A nanobody against CutA from Thalassospira

The target is the cation tolerance protein CutA from the bacterium Thalassospira, and the binder is a nanobody, a single antibody variable domain. None of these binders has been made or assayed: their structures and binding outcomes alike are computed.

Target sequence: MVMAYVTVPDMDCARKIARSALGARLAACANILPSMTSVYEWNGEVEEASETVLLLKTEKQIFSKLQAHVLDIHPYDTPCVLEVPLGRINDGYAAWLHQQVS

Starting nanobody: QVQLVETGGGLVQPGGSLRLSCTASGYSMSYYIMNWVRQAPGKGLEWLSGIGRTGLPPYYVDSVKGRFTISRDNAKNTLYLQMNSLQPDDTAVYFCARISMLRPRHLTIYWGQGTQVTVSS

Computed backbone of the complex, before any changes:
């Protein structure tokens, strides 16, 4: 089991991508963290921006298809869609998750 | 240089149909999501629809859902909007748009010149 870690500009974008991925049965659920601060360099200066974090739970063998799907519709020119591997997970949740993406 | 050229607008009766085209030059459309936007007389811009880089499920605002269909042909570098069941409220200048978002806070929008759609009995 893995999570996709996705950064997006705002809540509306997170909802759009989440609904698309769930509708395609590429993710079992989404968690949206409405605010985080990104710190990065732009034209030689350090900038800060508010962004939204989208977490998508899926199976490891599905991740590449999920990533391609998210990259297809992501608004950034260079999107962030990362795999976060997961260790142990309770059996009931794992069974439910498998059923959502089957 | 990036250029977008819309065509296919015109005068149509209520209930009619039009197909808009947007041909891009100066870049490969396949690397970007693409959008249709309209501006009715005396009103602000309304974002209508967007489509993924390979044509994955498009998005529509509720007011055009079921009546309008966005599509793209990356081999021809062209974006389309099929408009059916047109009503007077659809009268507007229609633009295709490429949004380039390199970083958070850094957004550039490339627009075409627009094409006029007039729905009148």
């Amino acid at each position: 089991m893995v999570m996709a870690y996705v950064t997006v500009p705002d809540m509306d974008c997170a909802r759009k991508i989440a609904r698309s991925a769930l509708g395609a049965r590429l993710a079992a659920c989404a968690n949206i963290l409405p605010s985080m601060t990104s710190v990065y360099e732009w034209n030689g200066e350090v900038e800060e921006a508010s962004e939204t974090v989208l977490l998508l739970k899926t199976e490891k063998q599905i991740f590449s298809k999920l990533q391609a799907h998210v990259l297809d519709i992501h608004p950034y020119d260079t999107p962030c869609v990362l795999e976060v591997p997961l260790g142990r997970i309770n059996d009931g949740y794992a069974a439910w998750l498998h059923q959502q993406v089957s | 240089q990036v250029q977008l050229v819309e065509t296919g607008g015109g005068l149509v009766q209520p209930g009619g149909s039009l197909r808009l085209s947007c041909t891009a030059s100066g870049y490969s459309m396949s690397y970007y999501i693409m959008n249709w936007v309209r501006q009715a007389p005396g009103k602000g811009l309304e974002w209508l629809s967007g489509i993924g880089r390979t044509g994955l499920p498009p998005y529509y605002v509720d007011s055009v859902k079921g009546r309008f269909t966005i599509s793209r042909d990356n081999a021809k570098n062209t974006l389309y909007l099929q408009m059916n069941s047109l009503q007077p409220d659809d009268t507007a200048v229609y633009f295709c748009a490429r949004i380039s978002m390199l970083r958070p806070r850094h957004l550039t929008i490339y627009w075409g010149q627009g094409t006029q759609v007039t729905v009148s009995s």

Residues are numbered sequentially along each chain, without an antibody numbering scheme. The site on CutA has a helical part, comprising K16, S20, H69 and L71 to I73, and a strand part, comprising Y40, W42, E47 to A49 and E51. Loops contribute P9 and H74 to D77. The surface thus mixes acidic groups with aromatic and aliphatic patches.

In the starting model, the nanobody's CDR2 loop meets the helical part, CDR1 rests against target I73 and P75, and CDR3 covers the strands and neighboring loops. Each step edits the baseline, meaning the best design so far, and is judged against it.

1. S100P is a predicted regression from the baseline. Binder S100, in CDR3, hydrogen-bonds to target D77, whereas the variant has no reliable docked structure. Proline has neither a hydroxyl nor a backbone NH, and it restricts the backbone, so either a lost bond or a distorted loop could be responsible. The serine stays.

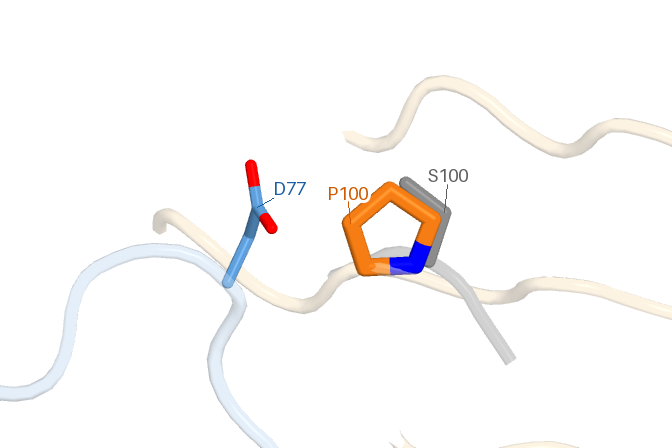
S100P beside target D77, with the old side chain in gray, the new one in orange and the target in blue. Each close-up shows one of several predicted models, with close polar atoms joined by dashes; some don't hold up in repeat predictions, and the text doesn't count them.

2. In this model, G55S appears to leave the nanobody worse at binding CutA. Binder G55, in CDR2, only grazes target D72, and the serine variant cannot be placed with confidence. So slight a contact does not explain the loss. Glycine may allow a turn that positions binder R53 and T54 against D72, and it is retained.

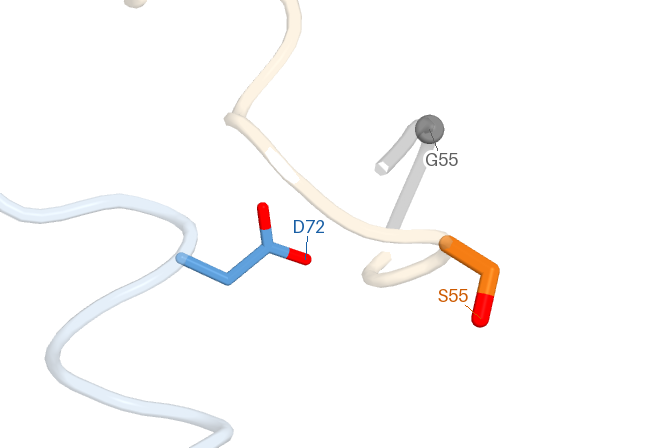
G55S near target D72, with the variant laid onto the earlier design's pose.

3. By the computation, G55F+R105Y appears to compromise binding. Besides the CDR2 glycine, this replaces binder R105 in CDR3, which forms a salt bridge with target E47, hydrogen-bonds to the backbone of E48 and lies against A49. Where the two new rings would sit is uncertain. Crowding of the turn and loss of charge are both plausible, but this step cannot separate them, and neither edit is kept.

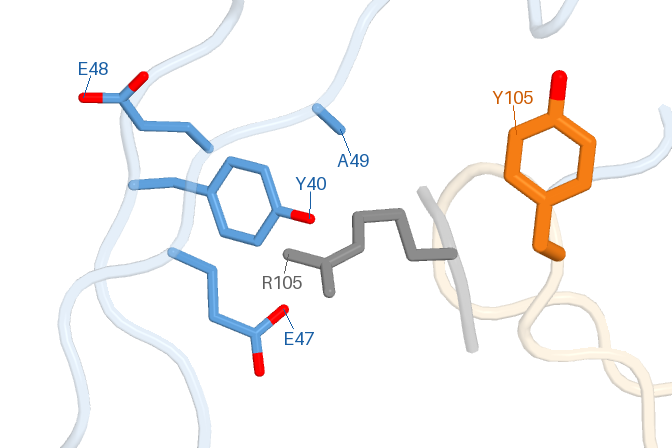
R105Y with target Y40, E47, E48 and A49.

4. The G55R variant is predicted to bind more weakly than the baseline. An arginine near target D72 might seem to offer a salt bridge where glycine makes only a glancing contact, but no dependable pose supports one. Since small serine and long, charged arginine both do worse, the likelier issue is having any side chain at binder position 55. The baseline stands.

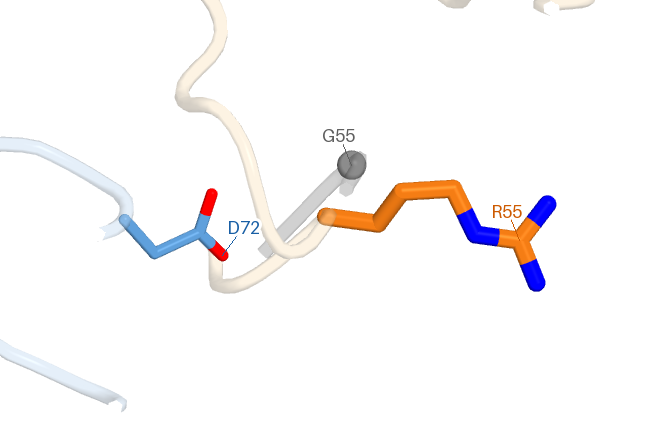
G55R near target D72, superimposed on the earlier design's pose.

5. I33P+G52R registers as a computed setback. Binder I33, in CDR1, packs against target I73 and P75, while G52, in CDR2, just brushes D72 and I73. The variant's placement is unresolved. Proline could disturb the backbone beneath a hydrophobic contact, and arginine may not fit the space left by glycine. The blame cannot be divided, and both edits are dropped.

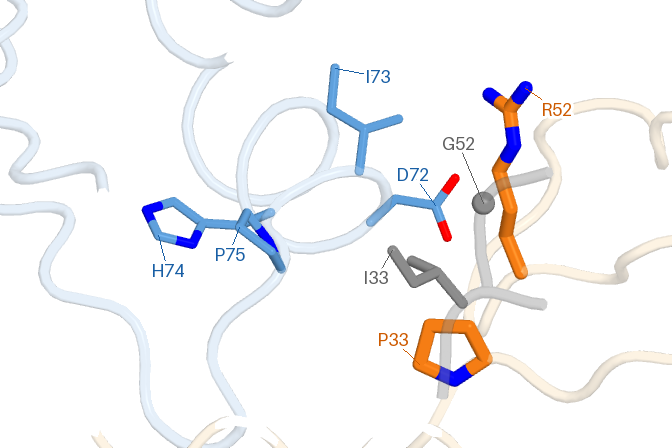
I33P+G52R with target D72, I73, H74 and P75.

6. As modelled, R105Y alone makes the nanobody a poorer binder. The arginine's contacts with target E47, E48 and A49 give way to an ill-defined arrangement. A neutral ring cannot form the salt bridge and probably suits this acidic strand less well, so R105 stays. This edit could account for the loss in step 3, which therefore says little about G55F.

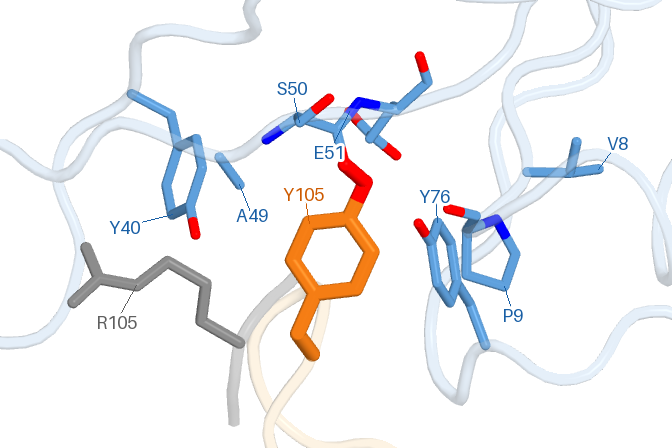
R105Y among target residues including P9, Y40, A49, E51 and Y76.

7. The calculation suggests that I33T weakens binding. Binder I33 sits against the nonpolar side chains of target I73 and P75, and no trustworthy pose emerges for its replacement. Threonine keeps the branched shape but is smaller and carries a hydroxyl, which suggests that this patch prefers a larger, fully hydrocarbon partner. The edit is set aside.

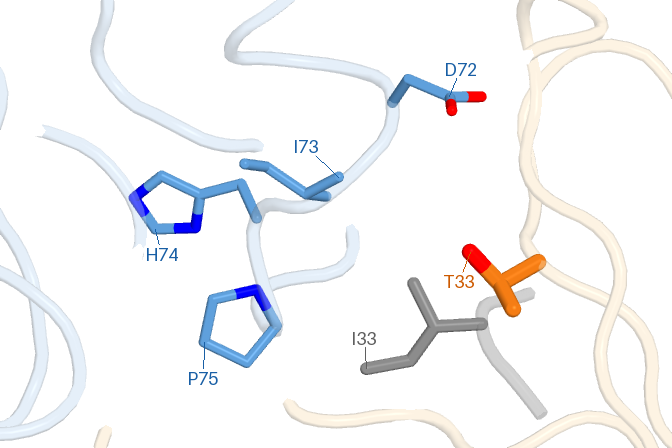
I33T beside the target stretch from D72 to P75.

8. With R53L, the nanobody is expected to bind less tightly than the baseline. Binder R53, in CDR2, hydrogen-bonds to the backbone of target L71, D72, H74 and Y76, while its own backbone also bonds to D72. Here a target helix ends, and such ends typically expose carbonyl oxygens that welcome a positive donor. The variant's geometry is uncertain, but a leucine side chain offers neither charge nor donors. Arginine remains.

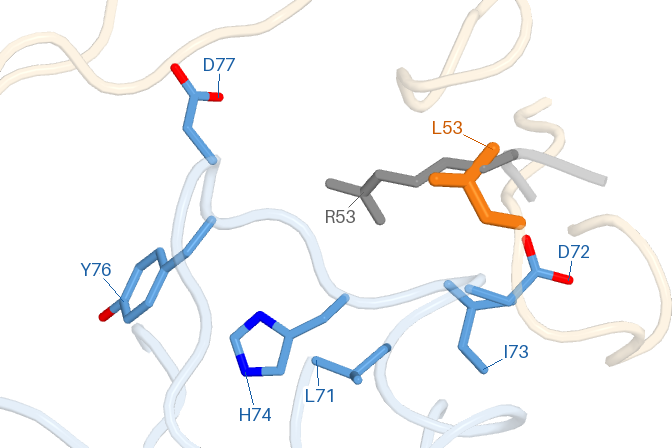
R53L laid onto the earlier design's pose, with target L71 to H74, Y76 and D77.

9. R53K brings essentially no predicted change from the baseline. Whether lysine reproduces the arginine's bonds to the target backbone is unknown, because the variant does not settle into a clear pose. Set beside leucine, the result suggests that a long, positive hydrogen-bond donor is what this helix end favors. With no gain, the baseline keeps R53.

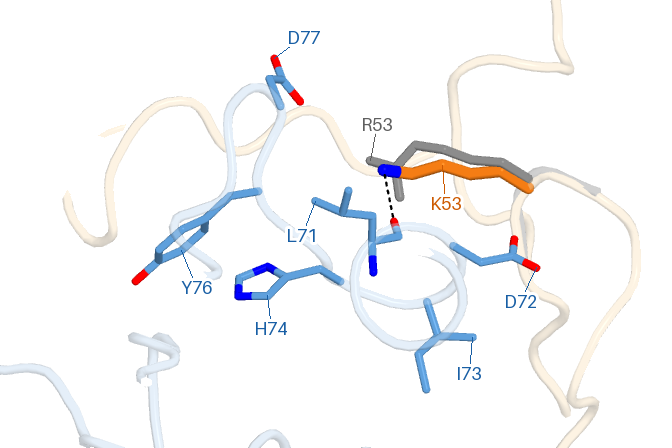
R53K with target L71 to H74, Y76 and D77.

10. In the model, L56H leaves the nanobody no better or worse at binding. Binder L56, in CDR2, leans on target H69 and D72, whereas histidine only skims D72 and I73. In CDR3, binder R103 gains a salt bridge with target E51, and P104 trades its packing against Y40 and A49 for P9. Either these shifts offset one another or the leucine contact matters little. The edit is not carried forward.

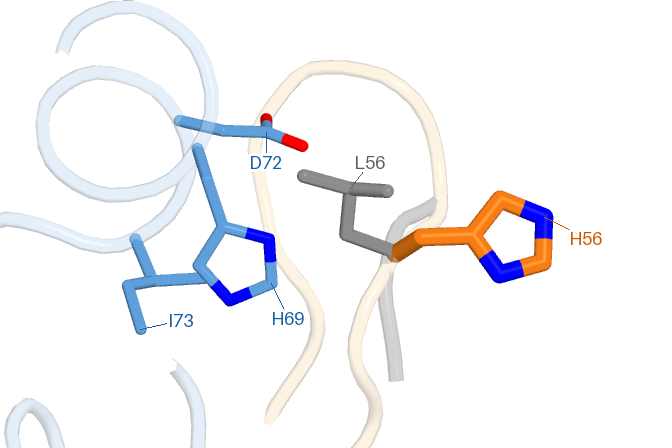
L56H with target H69, D72 and I73.

11. By prediction, I33S+R103N impairs binding. The pair replaces binder I33, which contacts target I73 and P75, and R103, which lies against the aromatic Y40 and W42. Neither new side chain can be located reliably. A small polar residue at position 33 echoes step 7, but asparagine's share of the loss is unknown. Both edits are discarded.

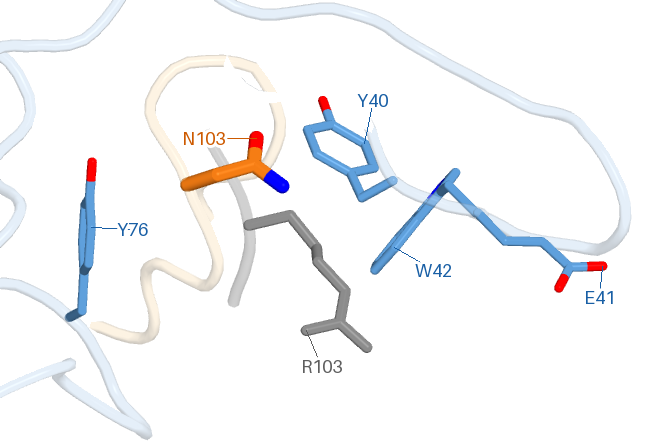
R103N with target Y40, E41, W42 and Y76.

12. Evaluated alone, R103H gives weaker predicted binding than the baseline. The arginine's packing against target Y40 and W42 has no well-defined counterpart in the variant. A rigid ring close to the backbone may fit poorly beside these aromatics, although that does not show that arginine itself is required. The baseline is unchanged.

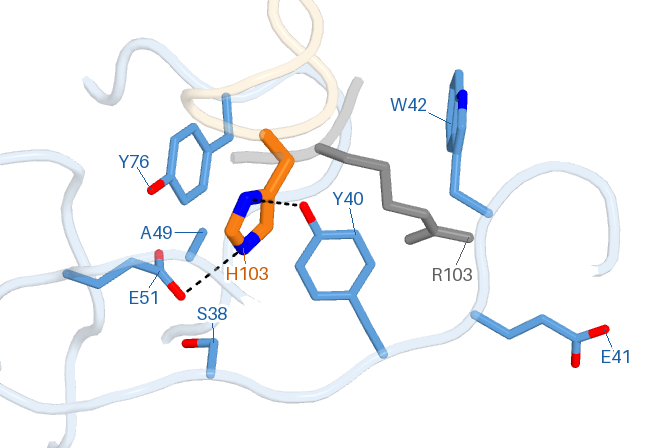
R103H among target residues including Y40, W42, E51 and Y76.

13. L102G is a predicted improvement on the baseline. Binder L102, in CDR3, packs against target W42 and D77, which glycine scarcely reaches. Elsewhere, binder R103 gains a salt bridge with target E51, while binder I33, Y59 and P104 lose packing against target P75, K16 and Y40, respectively. These contacts do not readily explain a gain; removing bulk may let the loop settle with less strain. L102G enters the baseline.

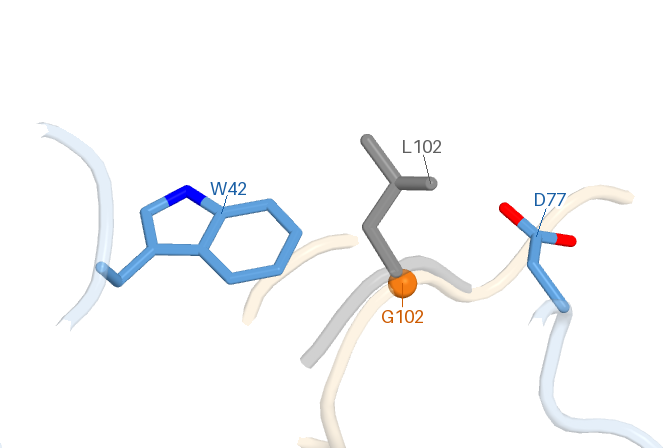
L102G with target W42 and D77.

14. In this model, P57T appears to make the nanobody far better at binding. Binder P57, in CDR2, has no lasting contact with the target, whereas threonine packs against I73. Nearby, binder Y59 recovers its packing against target K16 and I73 and its hydrogen bond to S20, although the bridge from binder R103 to target E51 disappears. Releasing proline's backbone constraint plausibly lets CDR2 lie more snugly along the helices. P57T is carried forward with L102G.

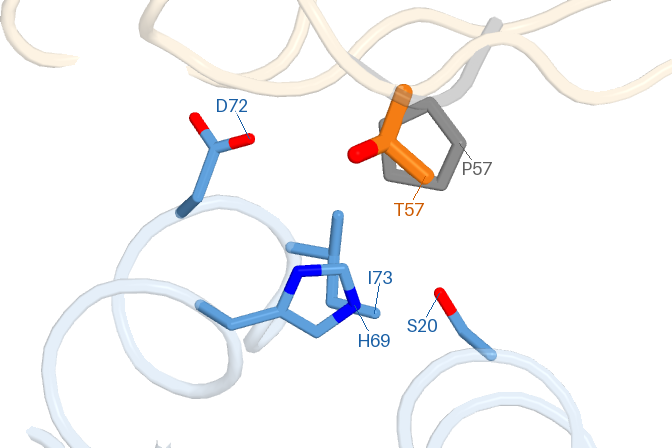
P57T with target S20, H69, D72 and I73.

15. According to the computation, I33L+R103G boosts binding. In the baseline, binder I33 packs only against target I73; leucine reaches P75 as well, and binder M101 also gains contact with P75. Glycine at 103 gives up the arginine's packing against target Y40 and W42 and only brushes W42 and Y76. Better coverage of the nonpolar patch, a more pliable CDR3 or both may be responsible, since neither edit is tried alone. Both join the baseline.

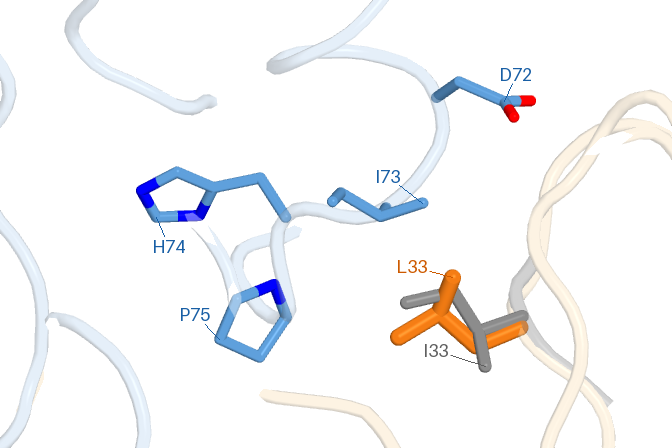
I33L with target D72, I73, H74 and P75.

16. The R53M+R105L variant is predicted to bind far more weakly than the baseline. Binder R53 holds the target backbone at the helix end, while R105 at this stage bonds to the backbone of E48 and rests on A49. The variant yields no credible pose. Both replacements are uncharged and cannot donate side-chain hydrogen bonds, so the loss agrees with steps 6 and 8, though the share of each is unknown. Neither is adopted.

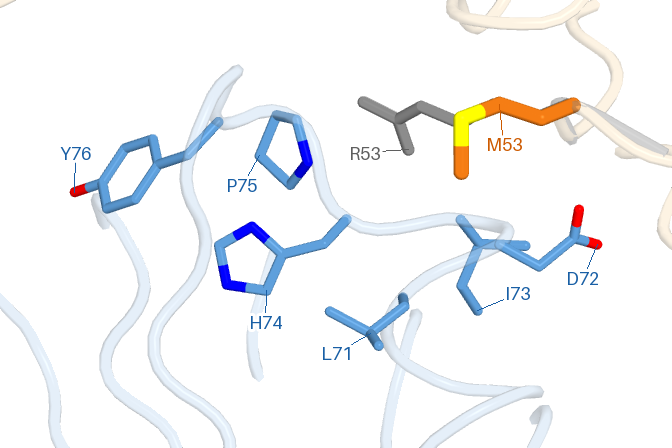
R53M placed on the earlier design's pose, with target L71 to Y76.

The best design overall is that of step 15, which carries I33L+P57T+L102G+R103G. It is predicted to bind far better than the starting nanobody, and its interface is modelled with confidence.

Final nanobody: QVQLVETGGGLVQPGGSLRLSCTASGYSMSYYLMNWVRQAPGKGLEWLSGIGRTGLTPYYVDSVKGRFTISRDNAKNTLYLQMNSLQPDDTAVYFCARISMGGPRHLTIYWGQGTQVTVSS

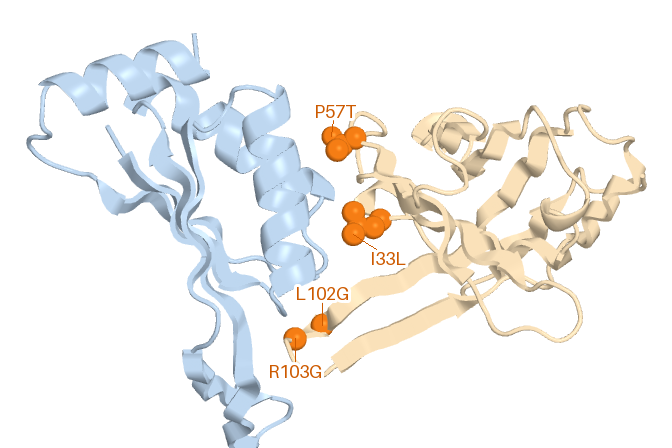
The whole final complex, with CutA in pale blue, the nanobody in pale orange and the side chains that differ from the start as orange spheres.

On the helical side of CutA, the predictions favor a long, positive donor at binder position 53, where arginine engages the target backbone at the helix end and lysine fares about as well. Binder T54 hydrogen-bonds to target D72, and Y59 spans K16, S20 and I73, though neither is varied here. The nonpolar patch at target I73 and P75 suits leucine or isoleucine at binder position 33. Threonine at 57, also against I73, is strongly preferred to proline, while position 56 accepts either leucine or histidine.

In CDR3, the modelled interface rests on binder M101 against target P9 and P75 to D77, P104 against Y40, A49, E51 and Y76, R105 against E48 and A49, and H106 against W42 and E47. Of these only R105 is varied, and arginine remains preferred. Between these contacts, the predictions favor glycine over leucine at 102 and accommodate glycine at 103, at least alongside L33. They argue against small polar residues at 33, side chains at 55, proline at 100, histidine at 103, and uncharged, largely hydrophobic replacements at 53 or 105.